Interviewer: The target is the co-chaperone DjlA N-terminal domain-containing protein from Hyphomicrobiales: MDEAKANAREHFFAAIRTLAASSDSIQTRLINATESILQVTINEFEGDRELKIRFARILDLLAVDQDDLERTAVETAAHMTDFEAVKVADLICDFFIDLH

The starting minibinder is: MTLEERAEQLREEFVRAVRAGDEEASVDYFIELYFTIREIEREAGLGIPPLSAEEMLELLDYLVPYVLQ

Here is the predicted structure of the unmutated complex.
């Protein structure tokens, strides 16, 4: 198992548990999962440009819009439709699978 | 600095990294540049949909030889 990605695997696993193990709305589960995802840094994917880009894209989809100065990832998720949030959750799951 | 000034700086660093053959730095600057441009677009109120990860990889693969020609 690649030790360089151990921190990413740990925190994405925690994110997956958050997404799976709650009766809250998908938006709330995604908000809570984001806290784990933010413990991962892109430098953990050194030498793997595909994983770097995929991780950065997940962060962008969770990122705040700067139009009203700054919004948190929490604010972004709260404004997603169910469909949008499910698609982001799916990308998180696919990313976790590929960390192995 | 402004987002536009940061984007110009990142563009210059990307070009420099590509010309130096520094693949890791090229990827890092590309990622940072792309998402800086995304933020500029959001501040301008443009509803430009984000690229997929595959499309971003294709863009990077297009830009590297373009810089070198």
């Amino acid at each position: 198992m690649d030790e360089a990605k151990a921190n990413a695997r740990e925190h994405f696993f925690a994110a997956i548990r958050t997404l799976a193990a709650s009766s809250d709305s998908i938006q709330t589960r995604l908000i809570n999962a984001t806290e784990s995802i933010l413990q991962v840094t892109i430098n953990e994917f050194e030498g793997d440009r595909e994983l770097k880009i995929r991780f950065a894209r997940i962060l962008d989809l969770l990122a705040v819009d700067q139009d009203d100065l700054e919004r948190t990832a929490v604010e972004t998720a709260a404004h997603m439709t169910d469909f949008e949030a499910v698609k982001v959750a799916d990308l998180i799951c696919d990313f976790f699978i590929d960390l192995h | 600095m402004t987002l536009e000034e940061r984007a110009e700086q990142l563009r210059e660093e990307f070009v420099r990294a590509v010309r130096a053959g520094d693949e890791e730095a090229s990827v890092d600057y590309f990622i940072e540049l792309y998402f800086t441009i995304r933020e500029i677009e959001r501040e301008a109120g443009l509803g430009i949909p984000p690229l997929s990860a595959e499309e971003m990889l294709e863009l990077l693969d297009y830009l590297v030889p373009y810089v070198l020609q």

Designer: Every structure and change in binding here is predicted, not measured.

Interviewer: Evaluate the binder swap F35→Y: better binder, worse binder, or equivalent?

Designer: A worse binder, as predicted. On helix 2, F35 rests against target A56, R57 and D60, while tyrosine keeps only A56 and D60. Its added hydroxyl may be awkward to accommodate here. The starting design remains the incumbent, the best so far, on which the next trial builds.

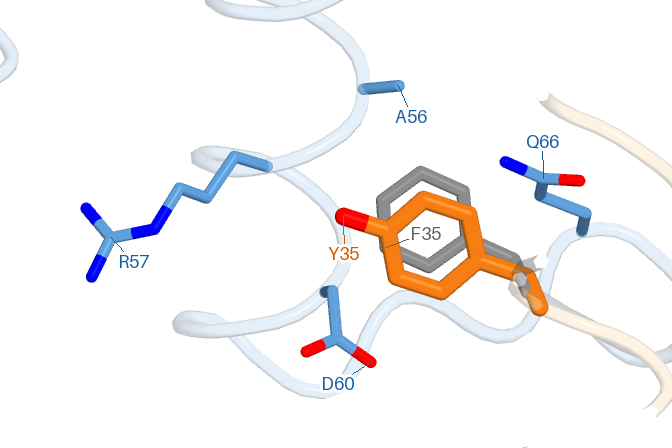
F35→Y, with the old side chain gray, the new one orange, and target A56, R57, D60 and Q66 blue. In every panel, a dashed line is a polar contact in that particular model; only those that persist from model to model count as bonds in the text.

Interviewer: In what direction, if any, would V27→E, F35→G and E43→L move binding?

Designer: Sharply downward in the prediction, with no reliable bound arrangement. Binder V27 normally lies against target R49, and E43 has no steady partner. Glycine removes the side chain at 35 and may loosen helix 2, but the three effects can't be separated.

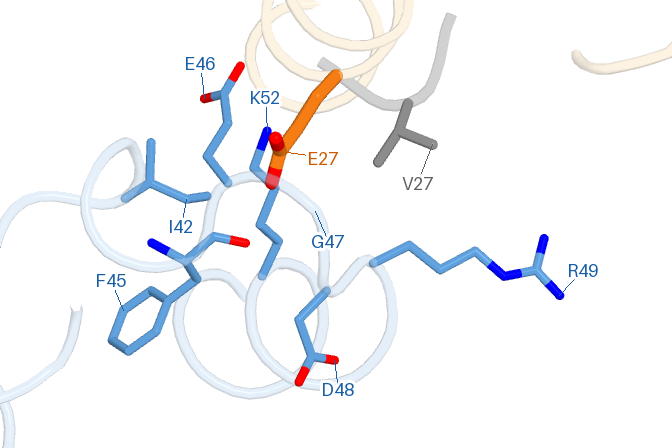
V27→E, overlaid on the earlier design's pose, near target E46, R49 and K52.

Interviewer: Label the E43→R, A53→P, D61→V variant as gain, loss, or neutral.

Designer: A large predicted loss, and its placement is uncertain. On the incumbent's helix 3, A53 touches target R54, and D61 forms a salt bridge with target R49. Proline could distort that helix, and valine cannot keep the bridge. Binder E43 has no regular contact to lose, though its charge reversal could also matter.

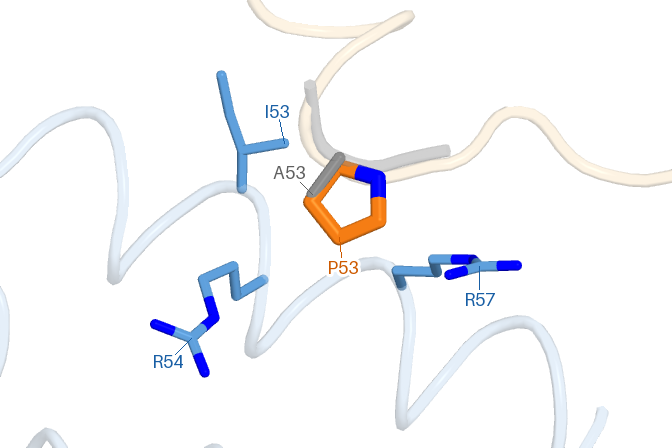
A53→P beside target I53, R54 and R57.

Interviewer: Does M56→I show enhanced affinity over the incumbent?

Designer: Yes, predicted affinity is enhanced. Both side chains pack from helix 3 against target I53, and the branched, less flexible isoleucine may fit more snugly. Elsewhere, binder P50 gains contact with target L61, although binder E39 approaches the like-charged target D65 and binder E24 loses its hydrogen bond to the target's G47 backbone. I56 carries forward.

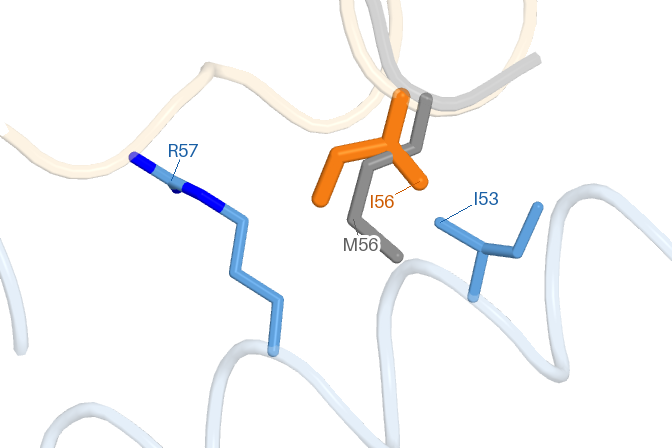
M56→I beside target I53 and R57.

Interviewer: Is A53→K better, worse, or equivalent?

Designer: Far worse, by prediction. Binder A53 only grazes target I53, R54 and R57, and the lysine variant finds no convincing position. A long, positive side chain probably suits that spot poorly, with arginines so close.

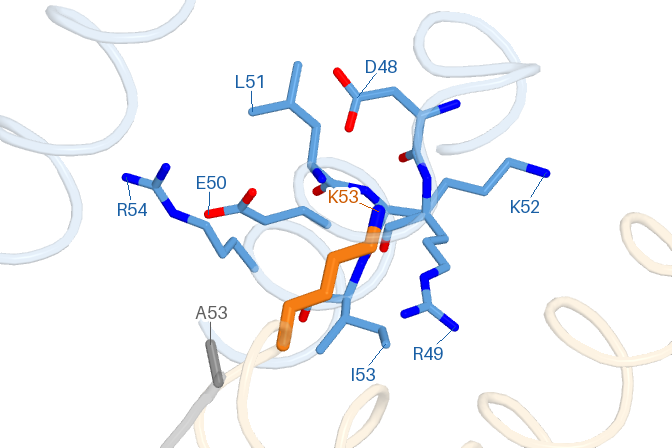
A53→K, overlaid on the earlier design's pose, near target E50, I53 and R54.

Interviewer: Which way, if any, would F35→M move binding?

Designer: It is expected to stay about where it is. Methionine keeps target A56 and D60 and trades R57 for L59. Binder E24 regains its bond to target G47, while binder R42 and I56 pick up target A63 and R57, respectively. These additions bring no clear advantage, so the incumbent keeps F35.

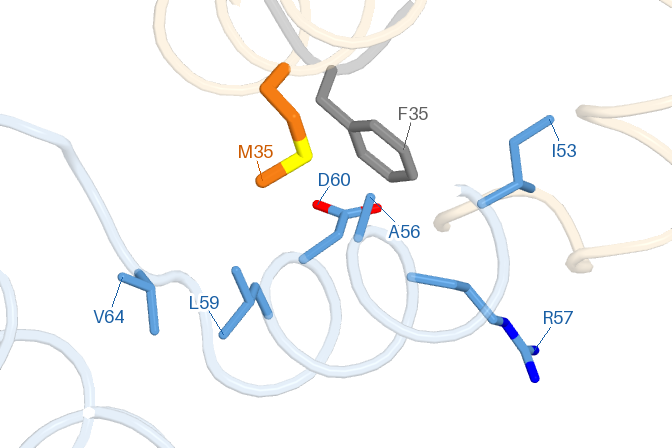
F35→M among target A56, R57, L59 and D60.

Interviewer: Is I31→M a gain, a loss, or neutral?

Designer: A large computed loss. From helix 2, I31 nestles among target I42, K52 and I53, and with methionine no dependable complex emerges. Both are hydrophobic, so I infer that this patch is particular about shape.

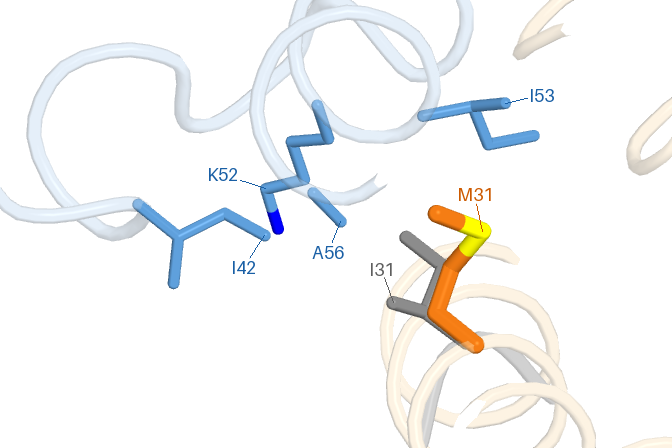
I31→M, overlaid on the earlier design's pose, with target I42, K52, I53 and A56.

Interviewer: Do D28→N and F35→L together enhance affinity?

Designer: Yes, modelled affinity rises. Binder D28 bridges to target K52 but sits near the negative E46. Neutral asparagine instead hydrogen-bonds to target N43 and K52, plausibly easing repulsion. Leucine holds target A56 and D60 and exchanges R57 for L59. Binder R6 also meets target Q66, and binder E24 recovers its bond to target G47. Neither swap can take sole credit, and both carry forward.

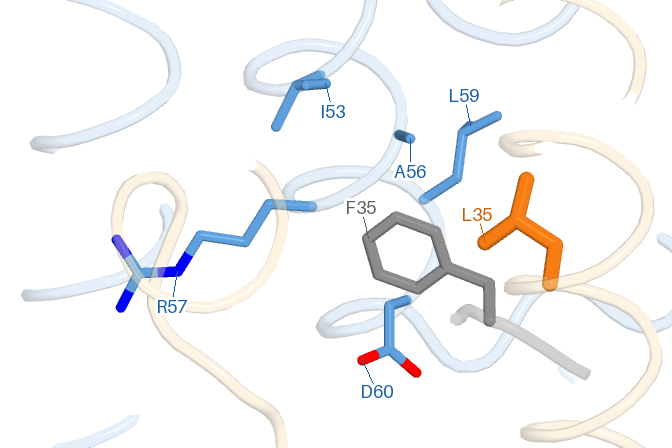
F35→L among target A56, R57, L59 and D60.

Interviewer: Evaluate E39→Q with L60→F: better, worse, or equivalent?

Designer: About equivalent in the prediction. Glutamine removes a negative charge near target D65 and D67 but only brushes A63 and D65. On helix 3, L60 skims target R49 and I53, and phenylalanine skims just R49. Binder R6 stops packing against target Q66. Neither swap is kept.

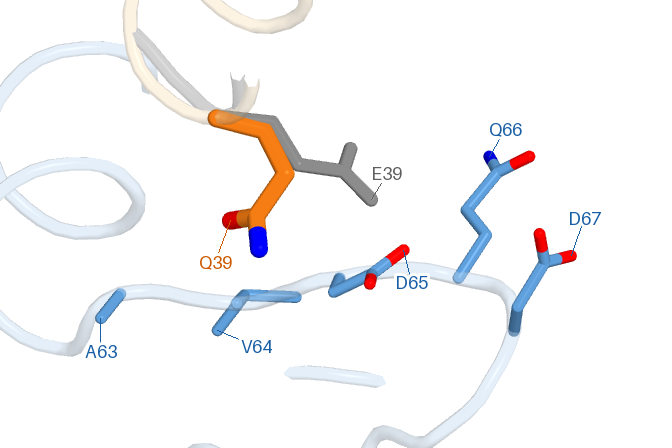
E39→Q near target A63, D65 and D67.

Interviewer: In what direction would E39→Q alone move binding?

Designer: No clear direction is predicted. Glutamine still lies against target D65, without the repulsion, but binder R6 and L35 lose their packing with target Q66 and L59. These changes may offset each other, and the incumbent stands.

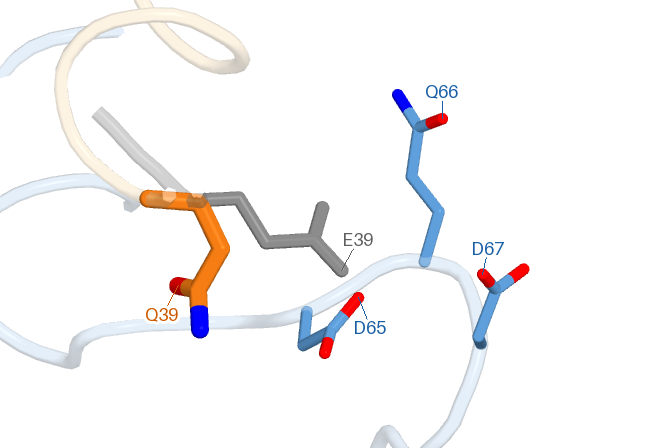
E39→Q beside target D65, Q66 and D67.

Interviewer: How would you label Y62→S: gain, loss, or neutral?

Designer: Neutral, as computed. Neither side chain at this helix 3 position keeps in touch with the target, which probably explains it. Y62 stays.

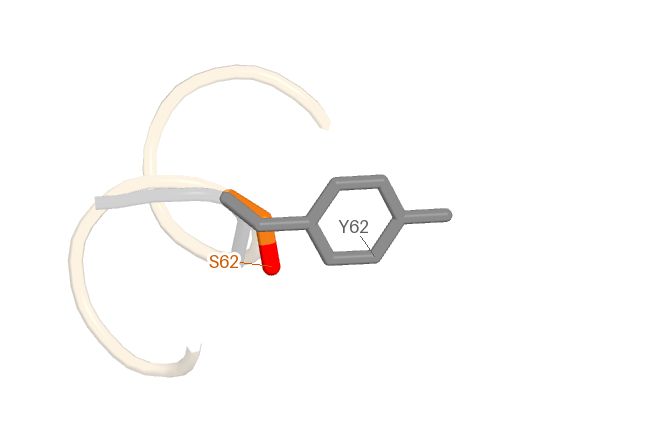
Y62→S, with no target residue close enough to draw.

Interviewer: Does the R6→V, E24→K, N28→E variant show enhanced affinity?

Designer: No, predicted affinity is greatly diminished, with no trustworthy docking. Binder E24 normally forms a salt bridge with target K52, which lysine would be expected to repel. Glutamate at 28 returns negative charge near target E46, and valine cannot make binder R6's hydrogen bond to target Q66. Any of these could contribute.

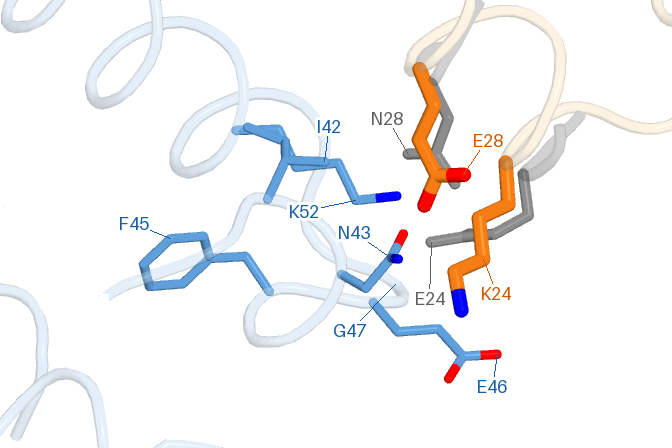
E24→K and N28→E, overlaid on the earlier design's pose, near target N43, E46, G47 and K52.

Interviewer: Does E12→R make a better, worse, or equivalent binder?

Designer: A roughly equivalent one, by prediction. This helix 1 position has no lasting target contact with either charge, and the swap is not kept.

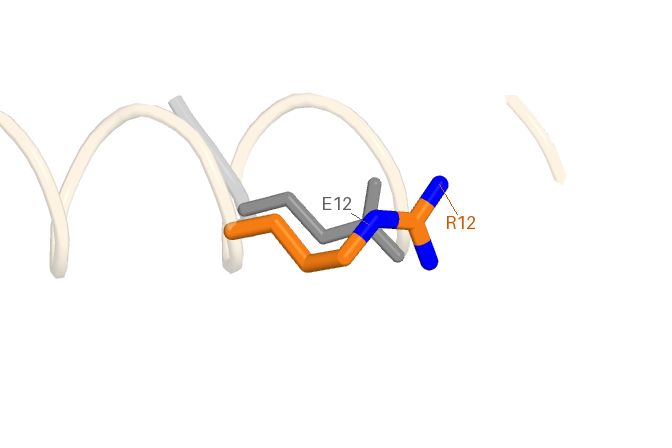
E12→R, with no target residue near enough to show.

Interviewer: Where would E24→H, P50→K and L57→I move binding?

Designer: Far downward in the prediction, leaving the bound position unresolved. In the incumbent, E24 engages target E46, G47 and K52, the loop's P50 meets target L61, and L57 leans on target R49 and I53. Mostly uncharged histidine would likely give up the K52 salt bridge, but all three swaps alter contact sites.

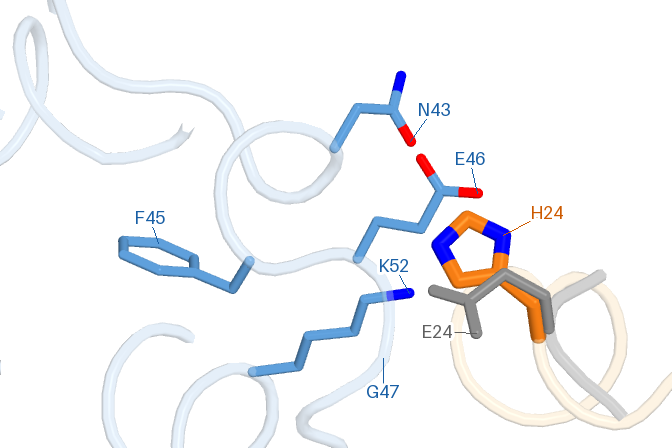
E24→H, overlaid on the earlier design's pose, near target E46, G47 and K52.

Interviewer: Label E24→A with D61→I as gain, loss, or neutral.

Designer: A large modelled loss, with no credible placement. Binder E24 and D61 pair with target K52 and R49, respectively, and neither replacement can form a salt bridge. That suggests at least one of these acids is important.

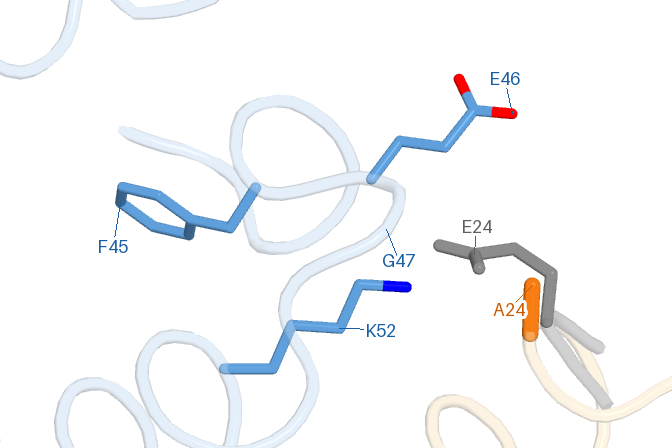
E24→A, overlaid on the earlier design's pose, near target E46, G47 and K52.

Interviewer: Does E24→K with E43→N improve on the incumbent's affinity?

Designer: No, expected affinity falls steeply, and the complex is uncertain. Binder E43 has no steady partner in the incumbent, so suspicion falls on placing lysine opposite target K52. Every variant changing E24 so far fares badly, though none changes it alone.

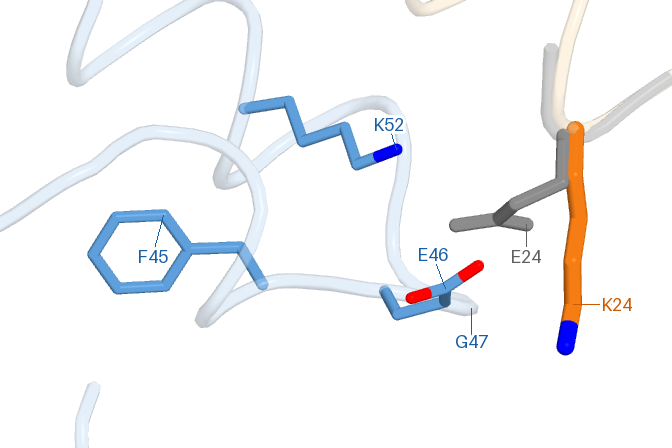
E24→K beside target F45, E46, G47 and K52.

Interviewer: Evaluate L10→A, Y29→A and E39→Q: better, worse, or equivalent?

Designer: A better binder, as predicted. Binder residue 39 leaves the acidic target D65 and D67 to rest against R71. On helix 1, L3 also reaches target R71, while R6 trades packing against target Q66 for a salt bridge with D65, despite nearing the positive R71. Binder positions 10 and 29 have no steady target contact before or after. Since E39→Q alone is neutral, the alanines seem to contribute indirectly, perhaps by letting the helices settle differently. All three carry forward.

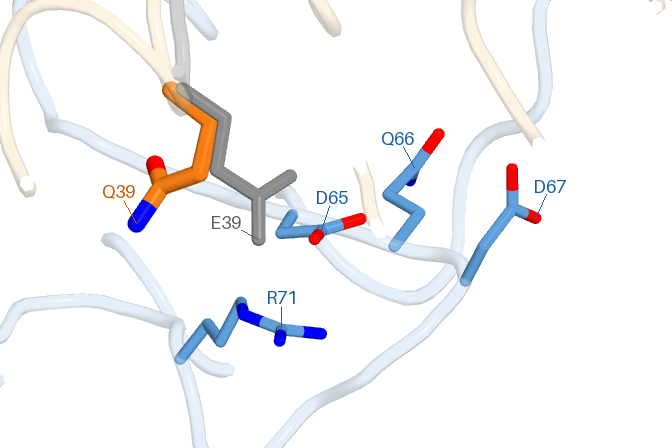
E39→Q near target D65, Q66, D67 and R71.

Interviewer: In what direction, if any, would R6→G move binding?

Designer: Downward, as modelled. Binder R6 now bridges to target D65 and D67, and glycine holds neither. Target R71 also loses its packing with binder L3 and its salt bridge with binder E43. The arginine may help hold this whole region in place, so it stays.

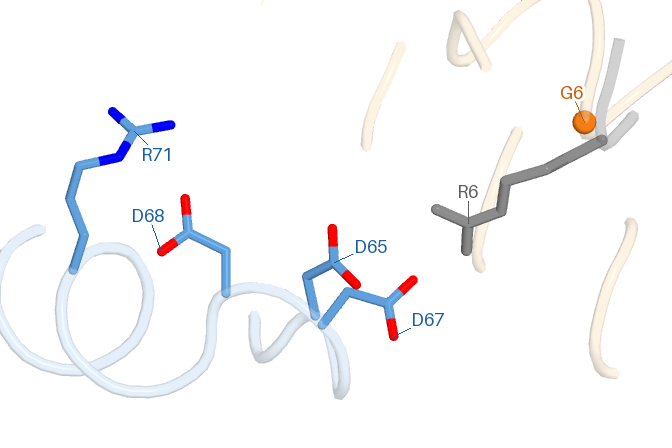
R6→G near target D65, D67, D68 and R71.

Interviewer: Is E43→K with P50→E a gain, a loss, or neutral?

Designer: A predicted loss. Lysine gives up binder E43's salt bridge to target R71. Glutamate at 50 still touches target L61, though a charge may suit that hydrophobic neighbour less well. Binder R6 shifts from target D65 to Q66, and binder L3 leaves target R71. Either swap could be responsible, and neither is kept.

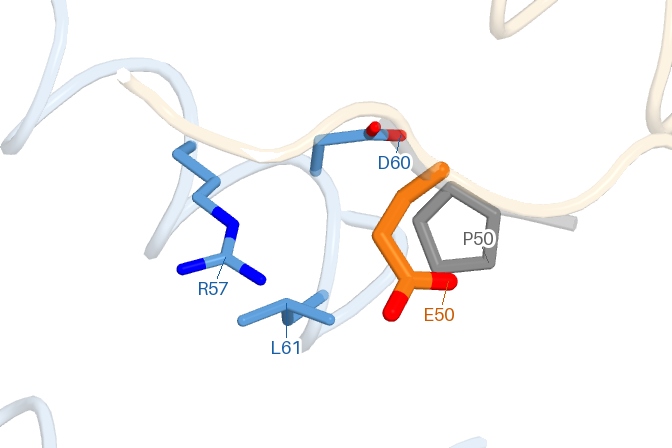
P50→E beside target R57, D60 and L61.

Interviewer: Which design comes out best overall?

Designer: The one carrying L10→A, D28→N, Y29→A, F35→L, E39→Q and M56→I. It is predicted to bind far better than the start, with a confidently modelled interface: MTLEERAEQAREEFVRAVRAGDEEASVNAFIELYLTIRQIEREAGLGIPPLSAEEILELLDYLVPYVLQ

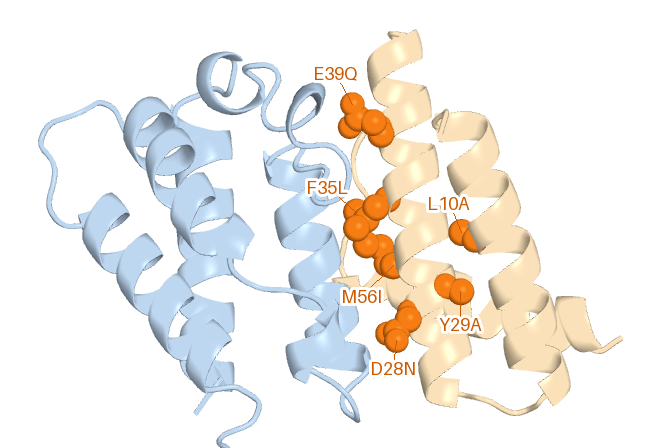
The whole final complex, with the target pale blue, the binder pale orange, and side chains that differ from the start as orange spheres.

Interviewer: What does this target want from a binder?

Designer: The predictions favor a hydrophobic centre of branched side chains. Binder I31 sits against target I42, K52, I53 and A56, and binder L35 against target A56 and D60. Binder V27, I56 and L57 together cover target R49, K52, I53 and R57, with the small binder A53 beside target R54 and binder P50 against target L61.

Around that centre, they favor complementary charges. Binder acids E24, D61 and E43 face target K52, R49 and R71, respectively. Binder R38 and R42, which no trial changes, pair with target D60, and binder R6 pairs with target D65 and D67. The best design has neutral amides at binder 28, bonding to target E46 and K52, and at 39, against target R71, though each arrives alongside other swaps.

On the binder, the predictions argue against methionine at 31, tyrosine at 35, lysine at 53 and glycine at 6. With less certainty, because the evidence comes from combined swaps, they also discourage giving up the acids at 24, 43 and 61.